# Antibody swaps against a Nealsonbacteria HIT domain protein

A helical lysine stood out at this site on the HIT domain-containing protein from Candidatus Nealsonbacteria, surrounded by loops from both chains of the starting antibody Fv. All structures and binding effects here came from computer predictions, not measurements.

Target: MKKGFVNLKNARRGEYSKVIEEIQKTGKCPFCKENFKYHKKPIYKRRGSWLLTNNSWPYKNSETHLIILGEEHKENFSEITSKDLEAIRFLANWAIKKFKIKGGAVATRFGDTNYTGASVSHIHFHIISPQKKRSVNFPIG

Starting Fv: VH: QVQLQESGPGLVAPSQSLSITCTVSGFSLKYSIINWVRQPPGKGLEWLGMITASGTTYYNSALKSRLSISKDNSKSQVFLKMNSLHTDDTARYYCAREFAYIWAYWGQGTTLTVSS VL: DIVLTQSPASLSASVGETVTITCRASGNVDYALAWYQQKQGKSPQLLVYSIANLEDGVPSRFSGSGSGTQYSLKINSLQPEDFGSYYCQHSSPSSTTFGGGTKLEIK

In silico complex, binder last:
């Protein structure tokens, strides 16, 4: 029995959860071409098989919330190669310079979304920087 | 290393059918979108169609009745078939990998000549 | 389907000149507008994605710009290797279209 590419239990409420629910009905990866209609932000930079873009629904209190996303659908961290990490590092550093990020976090969730709380099983890396004097929650679970 | 390579018959008679194979390596076809494009001699690029990761196909509306795209994930191959060939179908045929609307990887192309 | 009207269809220029190629869209392309270079006898190569972002390895003399329905590729200080054909492209979830192309030739 195959799990879907999105996890409705983990989706934030409001418009985001309605979008995720529609994607789950299709059984298709939300980062694939036919579902990319839910992403309205530009691709800022590519390196290797990875790209950098904005999160369309940034976390509360974030000043900057970017996503580093792989062209290959991978779900587990064991699938991330040394070449992948080089591309991810490059994109993160490029983003820090481009968006003048003074501090923040680079974070990812991997594996079973019932354990991680991730909305999407396709592994992706968040770059998050908070608004002044605010904090951003990045729940695991 | 991401690679795509087209192979086809080279020369085909009018009214016959074309079958071109795009063989890919360095990435998983299962999760990939592959587009087909042709370019007649001295002319521009014309999109023919695509196959998505799930196997859904989309076609140029002007050519849709003659086109069929399929794939075999286990062989890392995508197939373009075109029926009822005309001499205007003479072109170089390319496959290209797409992600996030971006086509960073193209095959070298294969030439089809439709001639009696 | 979006139609891309690219102009000019051909252009003669000398090494060292600056040229601009335009691409007009019949509707909203969001950020899914790209530019490709095709040298004689070769496959197209990605130059610019998401309107203005240069692909790695592309010289900085290339720049993309535009908004709404009007987009441009600018090439500053042309070099011999820049001669060839250029195409704008829009992709949507269910289709892709190319501009008619611009052939850039040595004057």
């Amino acid at each position: 029995m195959k799990k879907g590419f999105v996890n409705l239990k983990n989706a934030r409420r409001g418009e985001y959860s309605k979008v995720i629910e529609e994607i789950q009905k299709t059984g298709k990866c939300p980062f694939c071409k036919e579902n990319f209609k839910y992403h309205k932000k530009p691709i800022y930079k590519r390196r290797g098989s990875w790209l950098l873009t904005n999160n369309s629904w940034p976390y509360k209190n974030s000043e900057t919330h970017l996503i580093i996303l792989g062209e290959e659908h991978k779900e587990n961290f064991s699938e991330i190669t040394s070449k992948d990490l080089e591309a991810i590092r490059f994109l993160a550093n490029w983003a820090i310079k481009k968006f003048k990020i003074k501090g923040g976090a680079v974070a990812t969730r991997f594996g079973d979304t019932n354990y991680t709380g991730a909305s999407v099983s396709h592994i992706h890396f968040h770059i998050i920087s908070p608004q002044k004097k605010r904090s951003v929650n990045f729940p695991i679970g | 290393q991401v690679q795509l390579q087209e192979s086809g018959p080279g020369l085909v008679a009018p009214s016959q059918s074309l079958s071109i194979t795009c063989t890919v390596s360095g990435f998983s076809l299962k999760y990939s979108i592959i587009n087909w494009v042709r370019q007649p001699p001295g002319k521009g690029l014309e999109w023919l169609g695509m196959i998505t990761a799930s196997g859904t196909t989309y076609y140029n509306s002007a050519l849709k009745s003659r086109l069929s795209i399929s794939k075999d994930n286990s062989k890392s191959q995508v197939f373009l078939k075109m029926n009822s060939l005309h001499t205007d179908d003479t072109a170089r045929y390319y496959c290209a990998r797409e992600f996030a609307y971006i086509w960073a990887y193209w095959g070298q192309g294969t030439t089809l000549t439709v001639s009696s | 389907d979006i139609v891309l009207t690219q102009s000019p269809a051909s252009l003669s220029a000398s090494v060292g000149e600056t040229v601009t190629i335009t691409c007009r869209a019949s509707g909203n392309v969001d950020y899914a507008l790209a530019w490709y270079q095709q040298k004689q006898g070769k496959s197209p190569q990605l130059l610019v994605y998401s309107i203005a972002n240069l692909e790695d390895g592309v010289p900085s003399r290339f720049s993309g710009s535009g908004s709404g329905t009007q987009y441009s590729l600018k090439i500053n200080s042309l070099q011999p290797e820049d001669f060839g054909s250029y195409y704008c492209q829009h992709s949507s979830p269910s289709s892709t279209t190319f501009g008619g192309g611009t052939k850039l030739e040595i004057k």

H: and L: mark the binder's heavy and light chains, and unprefixed residues belong to the target. Numbering is sequential along each chain. Each variant was built on the best design so far, called the reference.

## H:serine 54 to threonine, L:proline 93 to isoleucine

This variant was predicted to bind on par with the reference and was not kept. L:Ile93 packed against Lys37, which the proline had only grazed. However, H:Thr54 drew back from Lys28, and H:Thr56 lost its hydrogen bond to that lysine. Gain and loss may have cancelled.

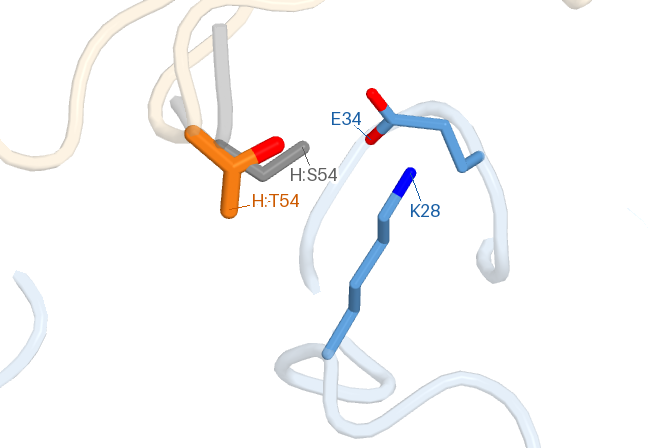
H:serine 54 to threonine near Lys28 and Glu34, with the old side chain gray, the new one orange and target residues blue. In every panel, a dashed line is a polar contact in that particular model; the text goes by what most predictions agree on, which may be fewer bonds.

## H:arginine 97 to lysine

This swap boosted modelled binding and entered the reference. The arginine, in CDR-H3, had formed salt bridges with Glu71 and Glu72, whereas H:Lys97 paired only with Glu71. Some neighbouring contacts lapsed, but H:Ser32 gained a hydrogen bond to Glu71, H:Tyr31 met Glu72 and H:Phe99 reached Ser49. The slimmer cation perhaps let CDR-H1 settle against the acidic loop.

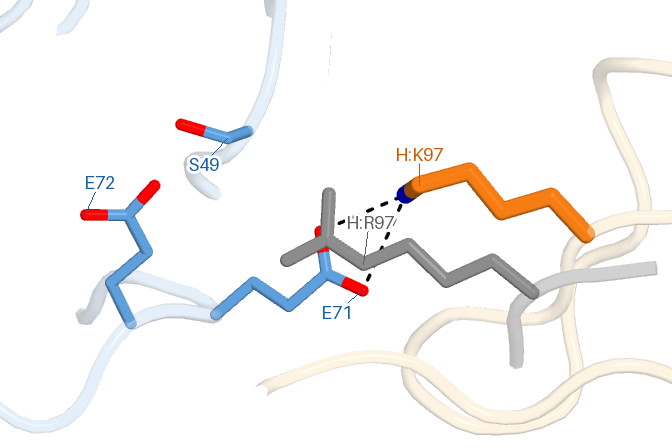
H:arginine 97 to lysine, with Ser49, Glu71 and Glu72.

## L:tyrosine 49 to lysine, L:serine 50 to phenylalanine

The prediction was that this pair greatly weakened binding, and it was dropped. L:Tyr49 had lain against Ile43, Lys45 and Arg46 and hydrogen-bonded to the Arg46 backbone, while L:Ser50 had bonded to the Ile43 backbone. The variant could not be placed reliably, so charge repulsion and crowding remained only plausible causes.

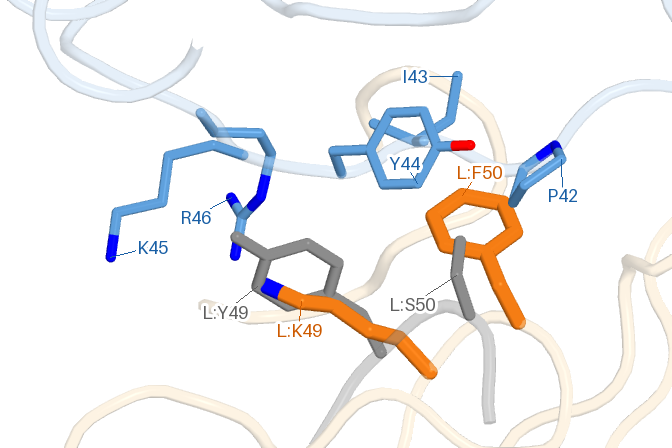
L:tyrosine 49 to lysine and L:serine 50 to phenylalanine, beside Pro42 through Arg46.

## L:asparagine 53 to glutamate

The swap left the computed hold about as it was, and the reference stood. L:Glu53 still rested on Tyr44 but lacked the asparagine's hydrogen bond to the Ile43 backbone. A new bond from H:Tyr105 to Arg46 may have compensated.

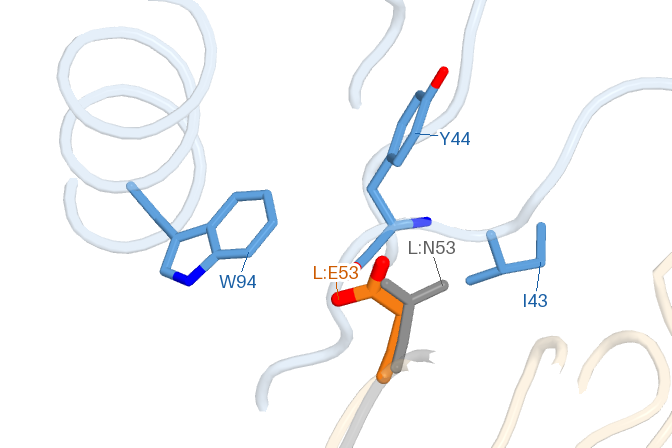
L:asparagine 53 to glutamate, with Ile43, Tyr44 and Trp94.

## H:phenylalanine 99 to proline, H:tyrosine 105 to methionine

Next came this CDR-H3 pair, which sharply worsened predicted binding and was discarded. H:Phe99 had spanned Lys33, Ser49, Trp50, Leu51, Gly70 and Glu71, but proline reached only Glu71. H:Met105 lost the tyrosine's faint touch on Arg46. Lost packing and a constrained backbone at H:99 were likely causes, though neither swap was tested alone.

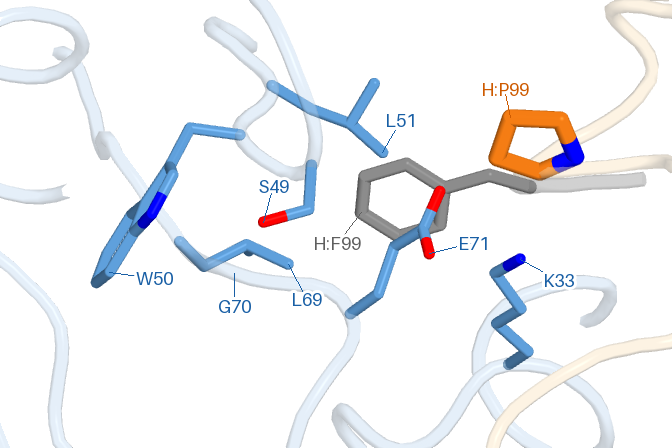
H:phenylalanine 99 to proline, with Lys33, Ser49 through Leu51 and Leu69 through Glu71.

## H:lysine 97 to arginine, L:aspartate 30 to glycine

Modelled binding strength was lower than for the reference, so neither swap stayed. H:Arg97 regained Glu72 but undid the neighbouring contacts that had come with lysine. L:Gly30 gave up the aspartate's salt bridge to Lys40. Arginine alone had already fared worse than lysine, leaving the glycine's share uncertain.

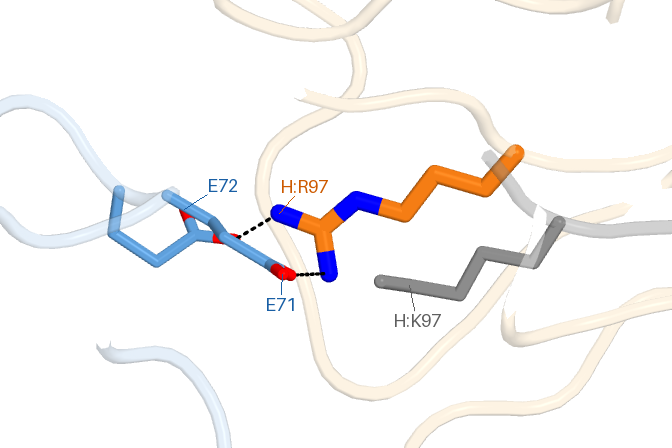
H:lysine 97 to arginine, with Glu71 and Glu72.

## H:alanine 100 to isoleucine, L:tyrosine 31 to glutamate

This variant was expected to bind more weakly and was set aside. H:Ile100 added Leu51 to the alanine's contacts with Phe36 and Ile43. But L:Glu31 only brushed Pro42, where the tyrosine had covered Lys41 and Pro42, and the L:Asp30 bridge to Lys40 disappeared. The light-chain losses may have outweighed the extra hydrophobic contact.

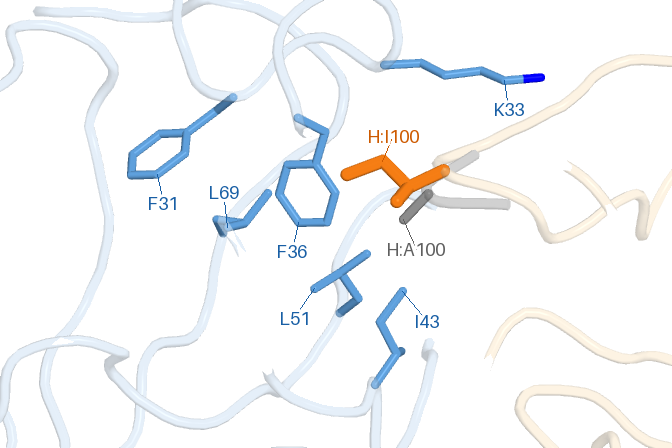
H:alanine 100 to isoleucine, with Phe36, Ile43 and Leu51 among the surrounding residues.

## H:lysine 30 to arginine

Placed in the reference, this swap did not appreciably alter predicted binding and was not retained. Neither side chain made lasting contact with the target from this CDR-H1 position.

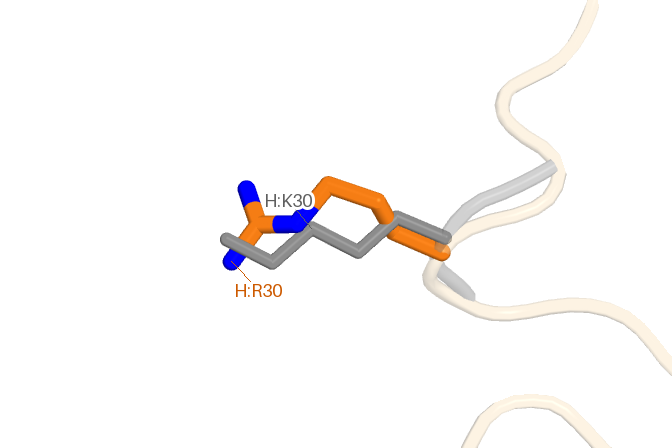
H:lysine 30 to arginine, with no target residue close enough to draw.

## H:alanine 53 to serine, L:asparagine 53 to serine

The modelling suggested that these swaps strengthened binding, and both were carried forward. L:Ser53 kept the hydrogen bond to the Ile43 backbone and replaced packing on Tyr44 with a bond to its backbone. H:Ser53 lost the alanine's marginal contact with Glu34. The short light-chain hydroxyl seemed the likelier contributor, although it was not isolated.

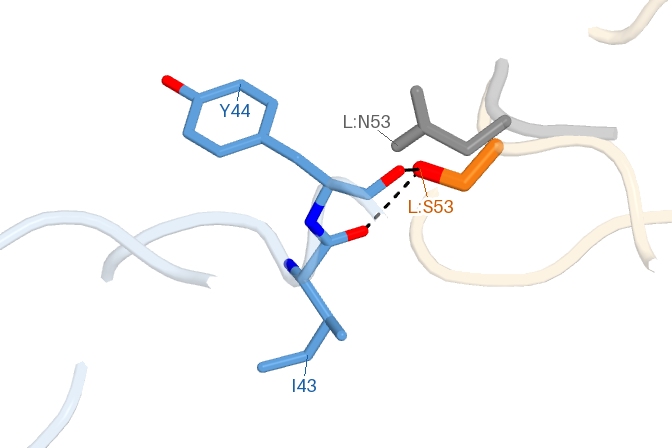
L:asparagine 53 to serine, with Ile43 and Tyr44.

## H:phenylalanine 99 to isoleucine

Isoleucine left the predicted grip much the same, so phenylalanine stayed. H:Ile99 held Ser49, Leu51 and Glu71 while giving up Trp50, Leu69 and Gly70, and H:Tyr105 gained a hydrogen bond to Arg46. A sizeable hydrophobic group apparently sufficed without a ring.

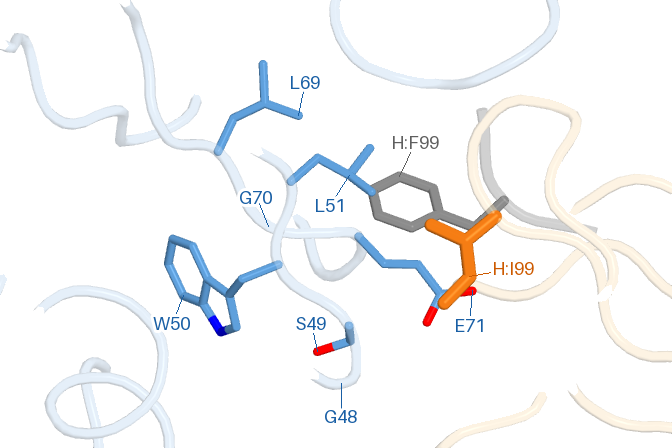
H:phenylalanine 99 to isoleucine, with Gly48 through Leu51 and Leu69 through Glu71.

## H:isoleucine 33 to valine, H:serine 54 to histidine

Next came this pair, which improved computed binding and joined the reference. H:His54 packed against Lys28 and Cys32, where the serine had no stable contact. H:Val33 eased off Lys33, while H:Thr52 gained packing there and a hydrogen bond to Glu34. The histidine's reach, the room left by valine, or both could have helped.

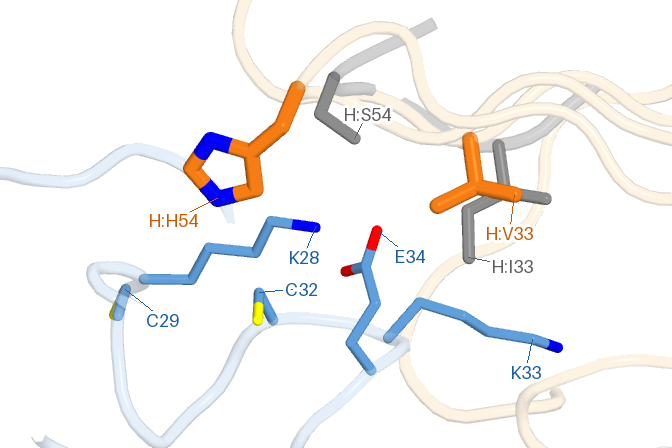
H:serine 54 to histidine and H:isoleucine 33 to valine, with Lys28, Cys29 and Cys32 through Glu34.

## H:lysine 97 to arginine, L:serine 53 to glutamine

Predicted affinity fell below that of the reference, which was retained. L:Gln53 leaned on Tyr44 without the serine's backbone hydrogen bonds, perhaps being too long to make them. H:Arg97 still bridged to Glu71, but H:Tyr31 again lost Glu72. Either swap could have contributed.

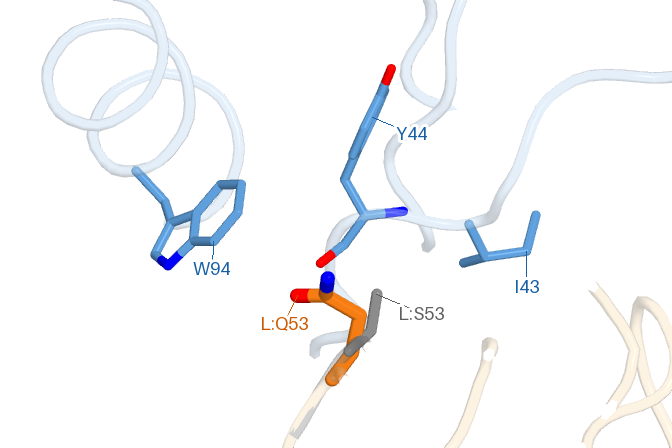
L:serine 53 to glutamine, with Ile43, Tyr44 and Trp94.

## H:isoleucine 102 to tryptophan

This variant was predicted to bind far more weakly and was rejected. H:Ile102 had packed against Ile43 and Arg46, but tryptophan kept only Ile43. Other heavy-chain contacts with His73, Glu71 and Lys33 also vanished, suggesting that the bulky ring shifted the chain's seating.

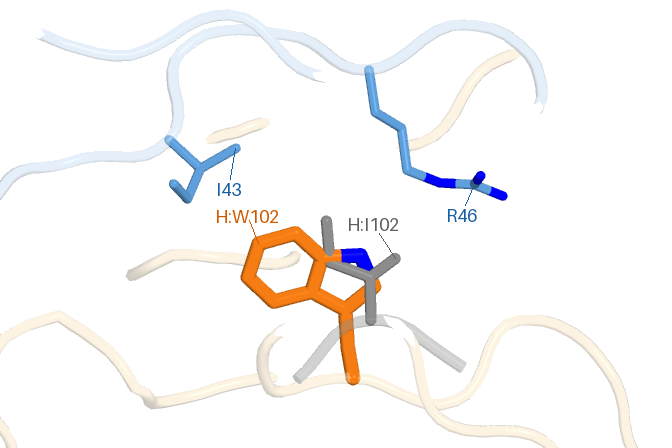
H:isoleucine 102 to tryptophan, with Ile43 and Arg46.

## L:aspartate 56 to glutamine

This swap made little difference to modelled binding and was not adopted. The aspartate's salt bridges to Lys45 and Arg47 gave way to a glancing contact with Arg47. The contacts did not explain why this cost so little.

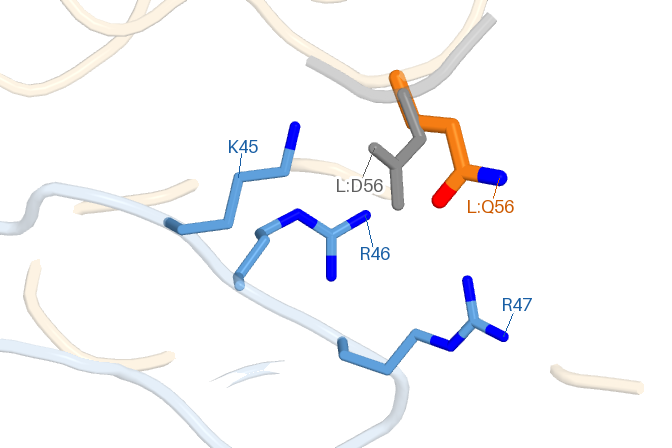
L:aspartate 56 to glutamine, with Lys45, Arg46 and Arg47.

## H:tyrosine 101 to arginine, L:serine 92 to aspartate

The prediction was that these swaps weakened binding, and neither was kept. H:Tyr101 had packed against Lys33 and Phe36, and the L:Ser92 backbone had hydrogen-bonded to Lys33. Both replacements merely skimmed that lysine, so added charges seemed a poor substitute for a close fit.

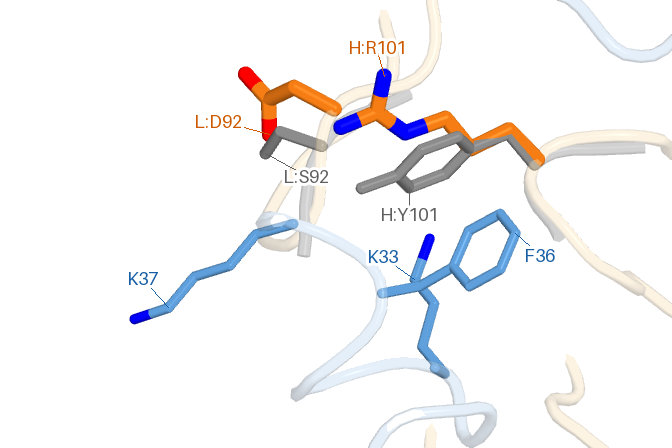
H:tyrosine 101 to arginine and L:serine 92 to aspartate, with Lys33, Phe36 and Lys37.

## H:threonine 52 to lysine, L:proline 93 to glutamate

The pair left the computed hold looser, and the reference stood. L:Glu93 preserved the proline's packing on Lys37 and added a salt bridge. However, H:Lys52 lost the threonine's Lys33 contact and Glu34 hydrogen bond, while H:His54 moved from Lys28 and Cys32 to Glu34. Disturbing CDR-H2 may have cost more than the bridge returned.

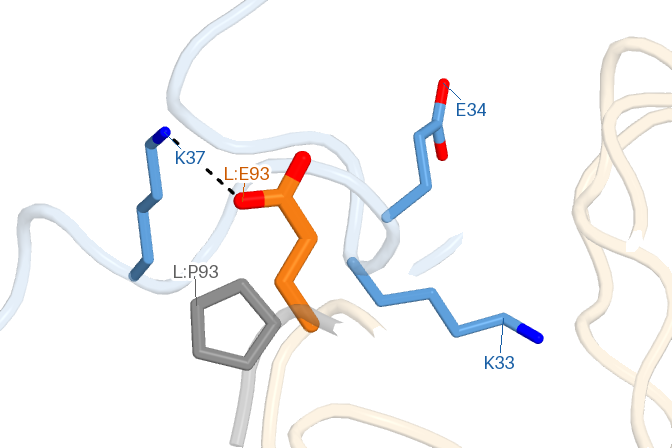
L:proline 93 to glutamate, with Lys33, Glu34 and Lys37.

## The final design

The best design was predicted to bind far better than the start. It carried H:isoleucine 33 to valine, H:alanine 53 to serine, H:serine 54 to histidine, H:arginine 97 to lysine and L:asparagine 53 to serine.

Final Fv: VH: QVQLQESGPGLVAPSQSLSITCTVSGFSLKYSVINWVRQPPGKGLEWLGMITSHGTTYYNSALKSRLSISKDNSKSQVFLKMNSLHTDDTARYYCAKEFAYIWAYWGQGTTLTVSS VL: DIVLTQSPASLSASVGETVTITCRASGNVDYALAWYQQKQGKSPQLLVYSIASLEDGVPSRFSGSGSGTQYSLKINSLQPEDFGSYYCQHSSPSSTTFGGGTKLEIK

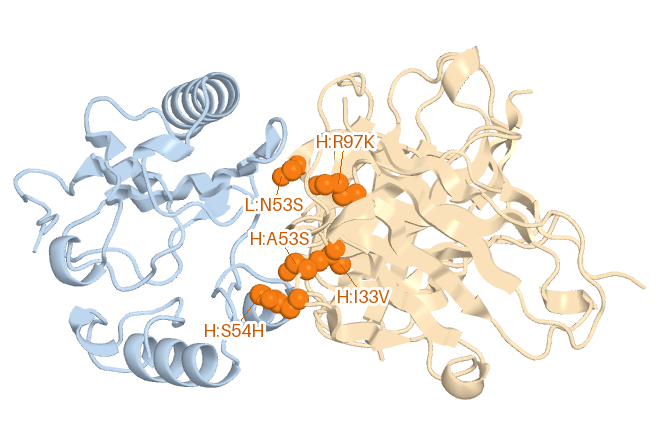
The final complex, with the target pale blue, the binder pale orange and side chains that differ from the start as orange spheres.

## What the target wanted

The predictions favored a hydrophobic CDR-H3 core: phenylalanine or isoleucine at H:99 against Leu51, tyrosine at H:101 over Lys33 and Phe36, and isoleucine at H:102 beside Ile43 and Arg46. Lysine was preferred to arginine at H:97, facing Glu71. H:Glu98 paired with Lys33 but was never varied.

Around that core, mostly on evidence from paired swaps, they favored H:Thr52 at Glu34 and H:His54 at Lys28 and Cys32, together with H:Val33. On the light chain, they favored L:Asp30 and L:Tyr31 along Lys40 through Pro42, with L:Tyr49, L:Ser50 and L:Ser53 offering hydroxyls to the backbone from Ile43 to Arg46.

They argued most strongly against tryptophan at H:102, the pair containing proline at H:99, and lysine with phenylalanine at L:49 and L:50. Although the site was rich in lysines, variants that put new acids near them while losing close packing were all predicted to bind less well.